# Fitting a nanobody to the strands of a RelE/ParE toxin

A tyrosine stands out on the strands of this target site, offering an aromatic ring and a hydroxyl amid acidic and hydrophobic side chains. The target is a RelE/ParE family toxin of a type II toxin-antitoxin system, from a Candidatus Woesearchaeota archaeon.

Target sequence: MFSLELSSHAIRFLNKADKALAKRIMERIKRLTENPYPSEMVRIENRKEKVYRIRVGDYRVLYTVDLPIIYILDIDKRESIYHK

Starting nanobody (VHH): QVQLVESGGGLVRPGGSLRLSCAASGSTSGILRMGWYRQAPGKQRELVARISRGGITNYADSVKGRFTISRDNAKNAVYLQMNSLKPEDTAVYYCNAKSYDGPFYNYWGQGTQVTVSS

Backbone model:
Amino acid sequence: MFSLELSSHAIRFLNKADKALAKRIMERIKRLTENPYPSEMVRIENRKEKVYRIRVGDYRVLYTVDLPIIYILDIDKRESIYHK
Amino acid sequence: QVQLVESGGGLVRPGGSLRLSCAASGSTSGILRMGWYRQAPGKQRELVARISRGGITNYADSVKGRFTISRDNAKNAVYLQMNSLKPEDTAVYYCNAKSYDGPFYNYWGQGTQVTVSS
Repeated sequence: MFSLELSSHAIRFLNKADKALAKRIMERIKRLTENPYPSEMVRIENRKEKVYRIRVGDYRVLYTVDLPIIYILDIDKRESIYHK
Repeated sequence: QVQLVESGGGLVRPGGSLRLSCAASGSTSGILRMGWYRQAPGKQRELVARISRGGITNYADSVKGRFTISRDNAKNAVYLQMNSLKPEDTAVYYCNAKSYDGPFYNYWGQGTQVTVSS
């Protein structure tokens, strides 16, 4: 079982989100403690450090893994495409 | 940018104790973890201890049971209590901070000398 640590930005995002959204995102983030590499994750960038993404509805969660810790780096809304 | 300032090094006899301090300043909200590395003459720099923002610690095997890392997140500071010091602990001790702000950054202090000698 791995530990979660949320960045200050991620904490502020969750504190500002409505309760239902915050609960959904947290439930999905907590599942990373069982499997930090779920099939739906995407590696974001070719960097020295590995950054991964999962999505929860219209939002993305960026994280990195330094076991036993999973660092939640950022939560924000997926890029909205101007419509249209 | 993060700046790290170490203090607390010095000369002690074997079996003695020292407490190292490291304060971070600047853009510190992105710091994920802080820790201590050491480098003795002719050796590679090695991890001594690190602590995450949430308080999860990791120690080199050679210091377990003798050294304790702690943090004060409000002050962005970490401390290394070094007990039962041995001549093998003689090295320059460096504070390190790893942060994320879009890219990752590693920051290093200037180092503080610890000498354990009769």

All structures and outcomes here are computed, and none comes from an experiment. Numbering runs sequentially along each chain, with no antibody scheme, and residues are the binder's unless assigned to the target.

At the start, Leu32 in the CDR1 loop rests on that tyrosine, target Tyr71, and on target Leu73. Arg33 and Arg50 form salt bridges with target Asp66, while CDR2 hydrogen-bonds to target Glu5. In CDR3, Tyr100 and Phe104 meet target Leu73. Each step modifies the running best, initially this design.

## CDR1 and target Asp66

Step 1. What happens with isoleucine in place of Leu32 and serine in place of Arg33?

Prediction: The variant is a much poorer predicted binder. It has no reliable docked position, so its new contacts are unknown. Serine cannot reproduce the salt bridge to target Asp66, but this step cannot divide the blame.

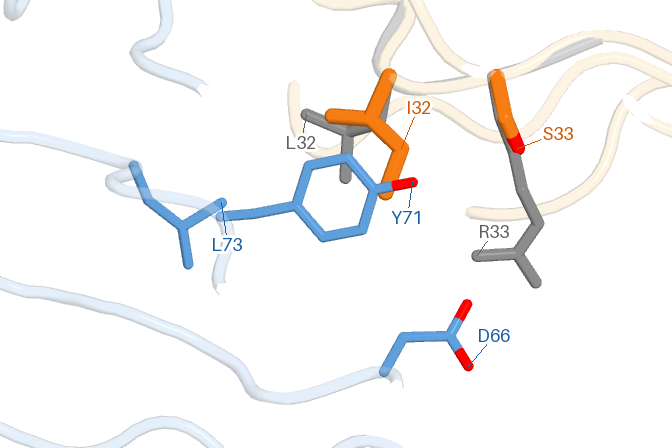
Isoleucine in place of Leu32 and serine in place of Arg33 are overlaid on the earlier pose, with old side chains gray, new ones orange, and target Asp66, Tyr71 and Leu73 blue. Dashes in these pictures mark polar contacts in a single prediction; some don't hold up in repeat predictions, and the text doesn't count them.

Step 2. What about serine in place of Arg33 alone?

Prediction: Predicted binding is much weaker, and the placement is again uncertain. This substitution is enough to unsettle the starting design, perhaps because that design depends on pairing Arg33 with target Asp66.

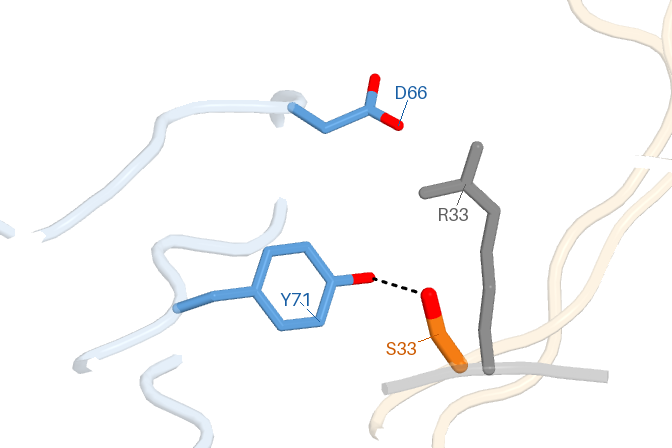
Serine in place of Arg33 is shown with target Asp66 and Tyr71.

## The loops around target Tyr71 and Leu73

Step 3. How does the design fare with isoleucine in place of Thr28 and tyrosine in place of Pro103?

Prediction: The pair is computed to be favorable and joins the running best. Neither position holds a steady target contact before or after, but Tyr100 gains a hydrogen bond to target Asp74. Removing proline may let CDR3 settle differently, though neither substitution is tested alone.

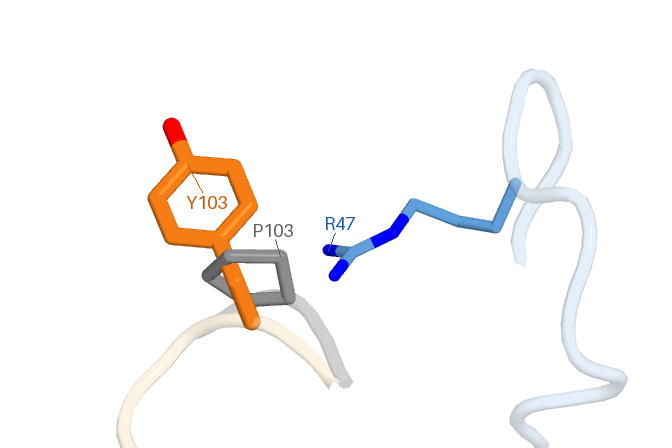
Tyrosine in place of Pro103 appears with target Arg47.

Step 4. What follows from tryptophan in place of Leu32 and lysine in place of Tyr100?

Prediction: Predicted binding is far weaker. Leu32 had rested on target Tyr71, and Tyr100 had engaged target Leu73 and Asp74. The variant cannot be placed with confidence, so crowding by tryptophan and loss of the tyrosine ring are only possible explanations.

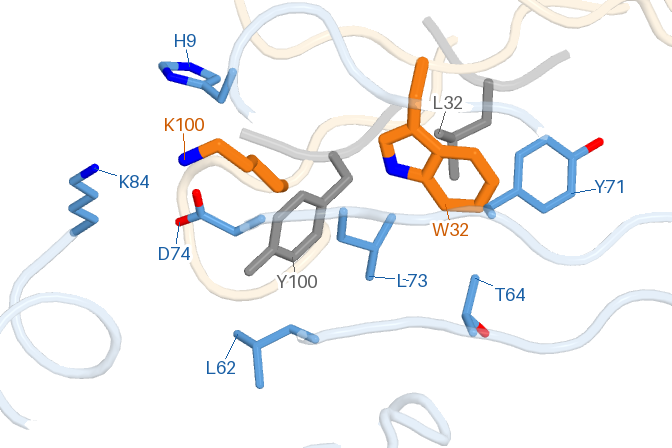
Tryptophan in place of Leu32 and lysine in place of Tyr100 are drawn with target Tyr71, Leu73 and Asp74.

Step 5. What does isoleucine in place of Leu32 do by itself?

Prediction: It makes a poorer predicted binder. Either side chain lies against target Tyr71, but Tyr100 loses its hydrogen bond to target Asp74. Isoleucine branches closer to the backbone and may nudge the neighboring loop.

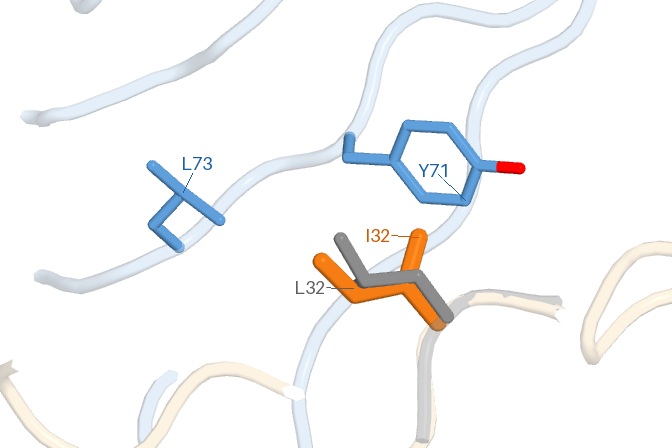
Isoleucine in place of Leu32 is shown with target Tyr71 and Leu73.

Step 6. How about phenylalanine in place of Tyr100 and valine in place of Phe104?

Prediction: The combination is computed to be unfavorable. Phe100 still meets target Leu73 but lacks a hydroxyl for target Asp74. Val104 keeps target Glu49 while losing target Val51, Thr64 and Leu73. Either loss could matter.

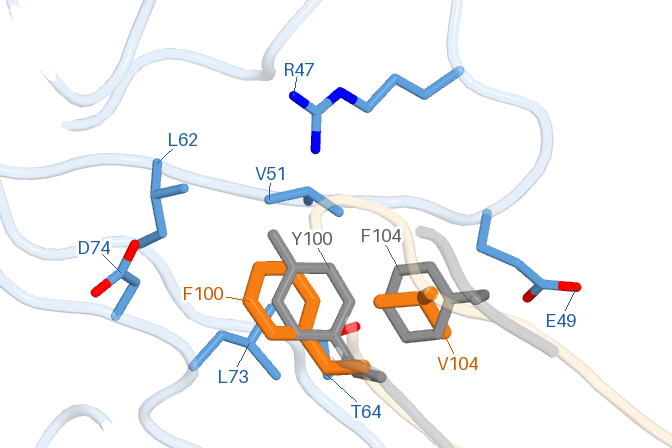
Phenylalanine in place of Tyr100 and valine in place of Phe104 appear with target Glu49, Val51, Thr64, Leu73 and Asp74.

## The acidic side: target Glu5 and Asp66

Step 7. What comes of arginine in place of Ser52 and histidine in place of Tyr103?

Prediction: Predicted binding is weaker. Position 52 trades a hydrogen bond to target Glu5 for a salt bridge to target Asp66 and bonds to the nearby target backbone. The binder shifts, and Gly54 releases target Glu5 as Arg53 pairs with it. Position 103 has no steady contact either way. The contacts do not readily explain the decline.

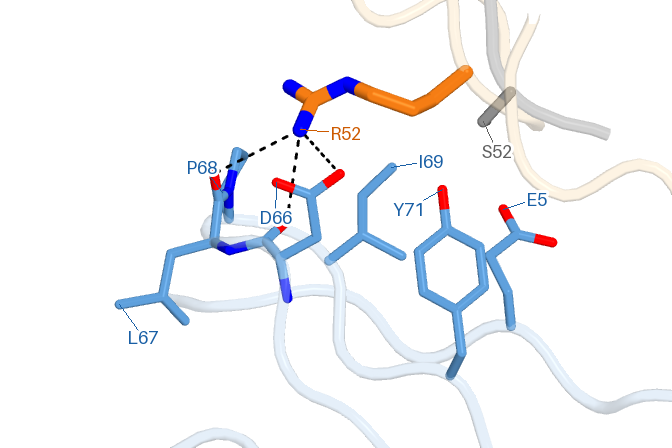
Arginine in place of Ser52 is drawn with target Glu5, Asp66, Leu67 and Ile69.

Step 8. What does serine in place of Arg33 do in the present running best?

Prediction: It gives a better predicted binder and is carried forward. The salt bridge from position 33 to target Asp66 gives way to a hydrogen bond to target Tyr71. As the binder repositions, framework Tyr37 bonds to target Asp66, and Arg50 leaves that residue for target Ile69.

The same substitution is computed to be strongly unfavorable in step 2. Only Ile28 and Tyr103 distinguish the backgrounds, so one or both apparently make this arrangement accessible.

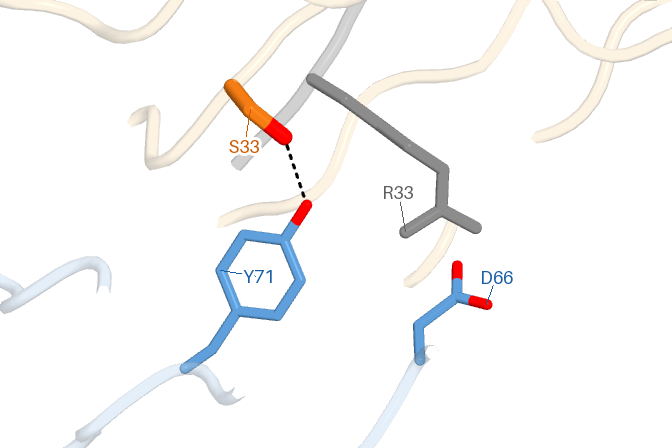
Serine in place of Arg33 appears with target Asp66 and Tyr71.

## CDR3 at target Glu49

Step 9. What results from valine in place of Phe104 and histidine in place of Asn106?

Prediction: Predicted binding is much weaker. Valine again gives up target Val51, Thr64 and Leu73. Histidine hydrogen-bonds to target Glu49, as asparagine did, but no longer nestles against it. The binder also moves, breaking the hydrogen bonds of Ser33 and Tyr37, so the disturbance seems to spread beyond CDR3.

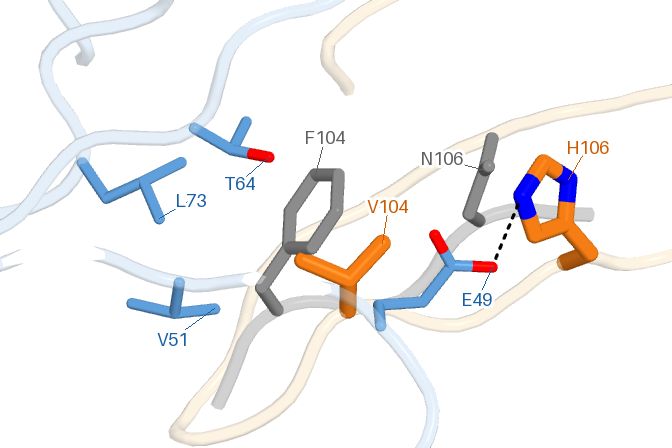
Valine in place of Phe104 and histidine in place of Asn106 are shown with target Glu49, Val51, Thr64 and Leu73.

## Across the target's strands

Step 10. What is the effect of isoleucine in place of Leu32 and arginine in place of Ile56?

Prediction: Predicted binding is stronger, and both enter the running best. Ile56 had no stable partner, whereas Arg56 forms a salt bridge with target Glu5. Ile32 keeps leucine's contacts with target Ser7 and Tyr71 and adds target Glu5, while Asn58 settles against target Ile69. The charge pairing is a tempting explanation given step 5, but the background has changed and neither substitution is isolated here.

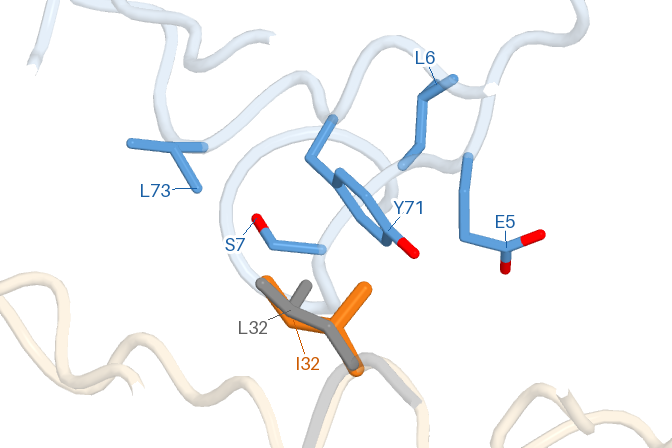
Isoleucine in place of Leu32 is drawn with target Glu5, Ser7 and Tyr71.

Step 11. How do serine in place of Asn58 and valine in place of Phe104 fare?

Prediction: They are computed to be strongly unfavorable. Position 58 lets go of target Ile69, and position 104 retains target Glu49 and Leu73 but loses target Val51 and Thr64. Tyr37 also leaves target Asp66. Valine is probably too short for this patch, although it always arrives with another substitution.

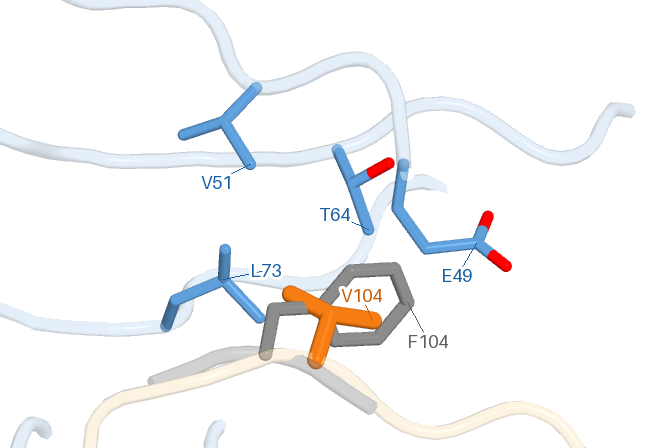
Valine in place of Phe104 appears with target Glu49, Val51, Thr64 and Leu73.

Step 12. What about tryptophan in place of Ile32 and threonine in place of Asn106?

Prediction: This is a far poorer predicted binder. Tryptophan keeps isoleucine's partners and adds target Leu73, while Ser52 loses touch with target Glu5. Where Asn106 both bonded to and lay against target Glu49, threonine has only a backbone hydrogen bond. Excess bulk at 32 or a looser fit at 106 could be responsible.

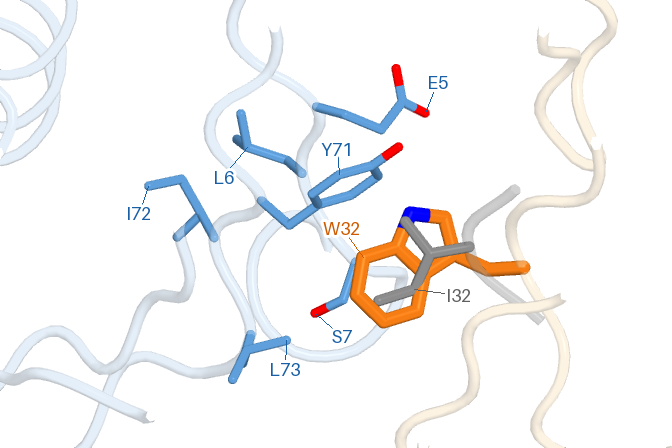
Tryptophan in place of Ile32 is shown with target Glu5, Ser7, Tyr71 and Leu73.

## Along CDR3

Step 13. What happens with phenylalanine in place of Tyr103 and leucine in place of Phe104?

Prediction: Predicted binding is weaker. Tyr103 by now leans on target Arg47, a contact Phe103 does not hold. Leu104 reaches the same target residues as Phe104, though perhaps less snugly than a flat ring. Arg50 also loses its present salt bridge with target Glu5. The two substitutions' effects cannot be separated.

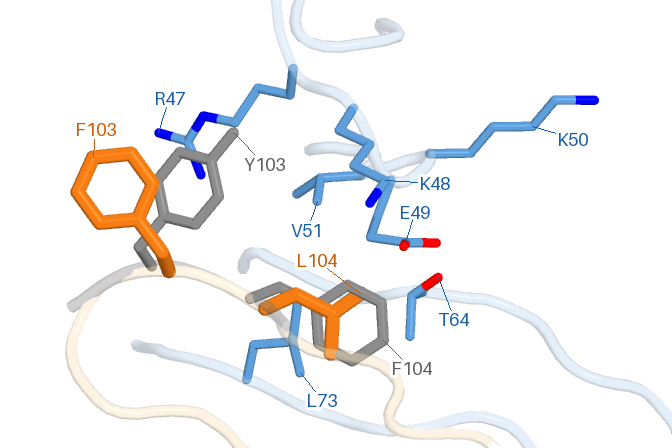
Phenylalanine in place of Tyr103 and leucine in place of Phe104 appear with target Arg47, Glu49, Val51, Thr64 and Leu73.

Step 14. What does lysine in place of Tyr100 do alone?

Prediction: It is computed to be strongly unfavorable. Tyrosine lies against target His9, Leu73 and Asp74 and hydrogen-bonds to the aspartate. Lysine touches target Ser7 and Leu73 and forms a salt bridge with target Asp74, but loses target His9. A flexible charged chain apparently cannot replace a ring that both covers surface and positions a hydroxyl.

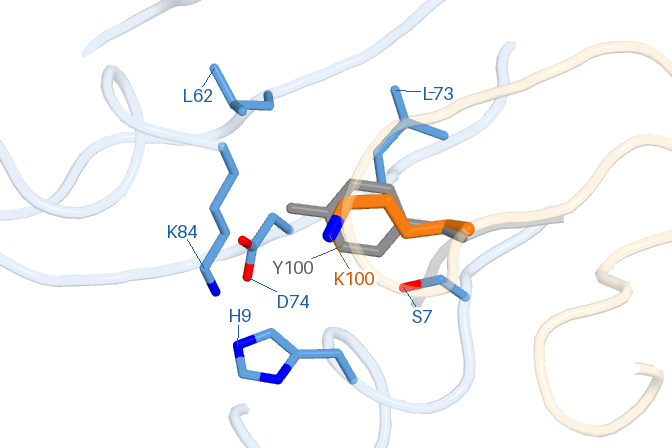
Lysine in place of Tyr100 is drawn with target Ser7, His9, Leu73 and Asp74.

Step 15. How does the design respond to tyrosine in place of Gly102?

Prediction: It becomes a poorer predicted binder. Either residue only grazes target His9. Asp101 gains a hydrogen bond to that histidine, but Tyr103 leaves target Arg47 and Arg50 loses its salt bridge with target Glu5. Glycine may permit a loop shape that tyrosine strains.

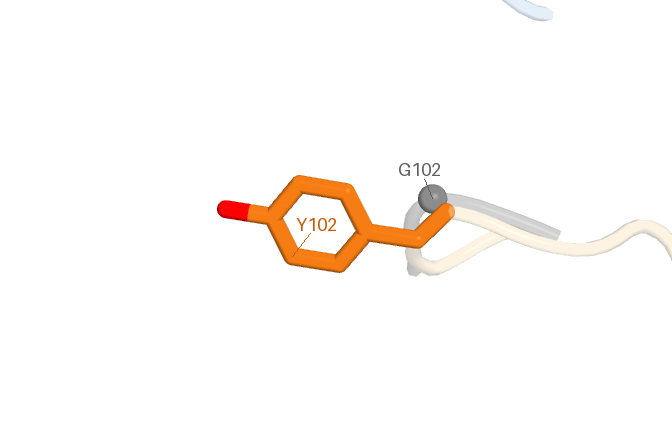
Tyrosine in place of Gly102 is shown with no target residue near enough to draw.

Step 16. What follows from tyrosine in place of Lys98?

Prediction: Predicted binding is much weaker. Both side chains contact target Asp66 and Tyr71, but the salt bridge to the aspartate becomes a hydrogen bond. Arg50 also loses its salt bridge with target Glu5. With Arg33 gone, Lys98 probably supplies the positive charge that target Asp66 needs.

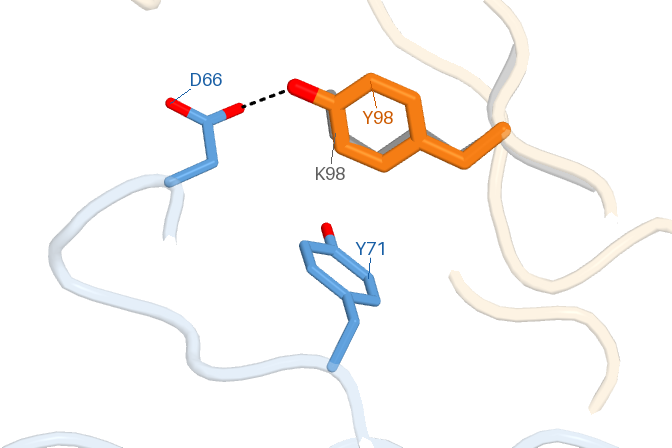
Tyrosine in place of Lys98 appears with target Asp66 and Tyr71.

## The whole interface

The overall best comes from step 10 and is a far better predicted binder than the start. It carries the new residues Ile28, Ile32, Ser33, Arg56 and Tyr103, and its interface is modelled with confidence.

Final sequence: QVQLVESGGGLVRPGGSLRLSCAASGSISGIISMGWYRQAPGKQRELVARISRGGRTNYADSVKGRFTISRDNAKNAVYLQMNSLKPEDTAVYYCNAKSYDGYFYNYWGQGTQVTVSS

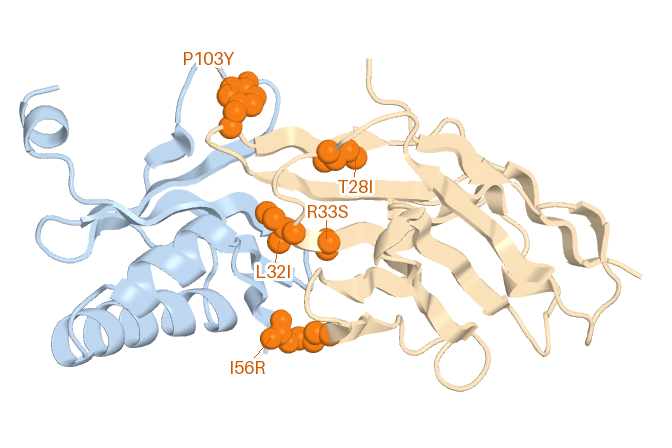
The final complex shows the target pale blue and the binder pale orange, with side chains that differ from the start as orange spheres.

The predictions favor aromatic side chains around target Leu73: tyrosine at 100, which also bonds to target Asp74, and phenylalanine at 104, spanning target Glu49, Val51 and Thor64. Nearby they favor glycine at 102 and, less certainly, tyrosine at 103 against target Arg47 and asparagine at 106 against target Glu49.

For the other acidic residues, they favor positive partners: Lys98 for target Asp66, supported by Tyr37, and Arg50 and Arg56 for target Glu5. Over target Tyr71, they favor a medium aliphatic side chain at 32 and serine at 33, the latter only once Ile28 and Tyr103 are present.

They argue against lysine at 100 and against tyrosine at 98 or 102. From paired substitutions only, they also discourage shrinking 104, tryptophan at 32 and arginine at 52.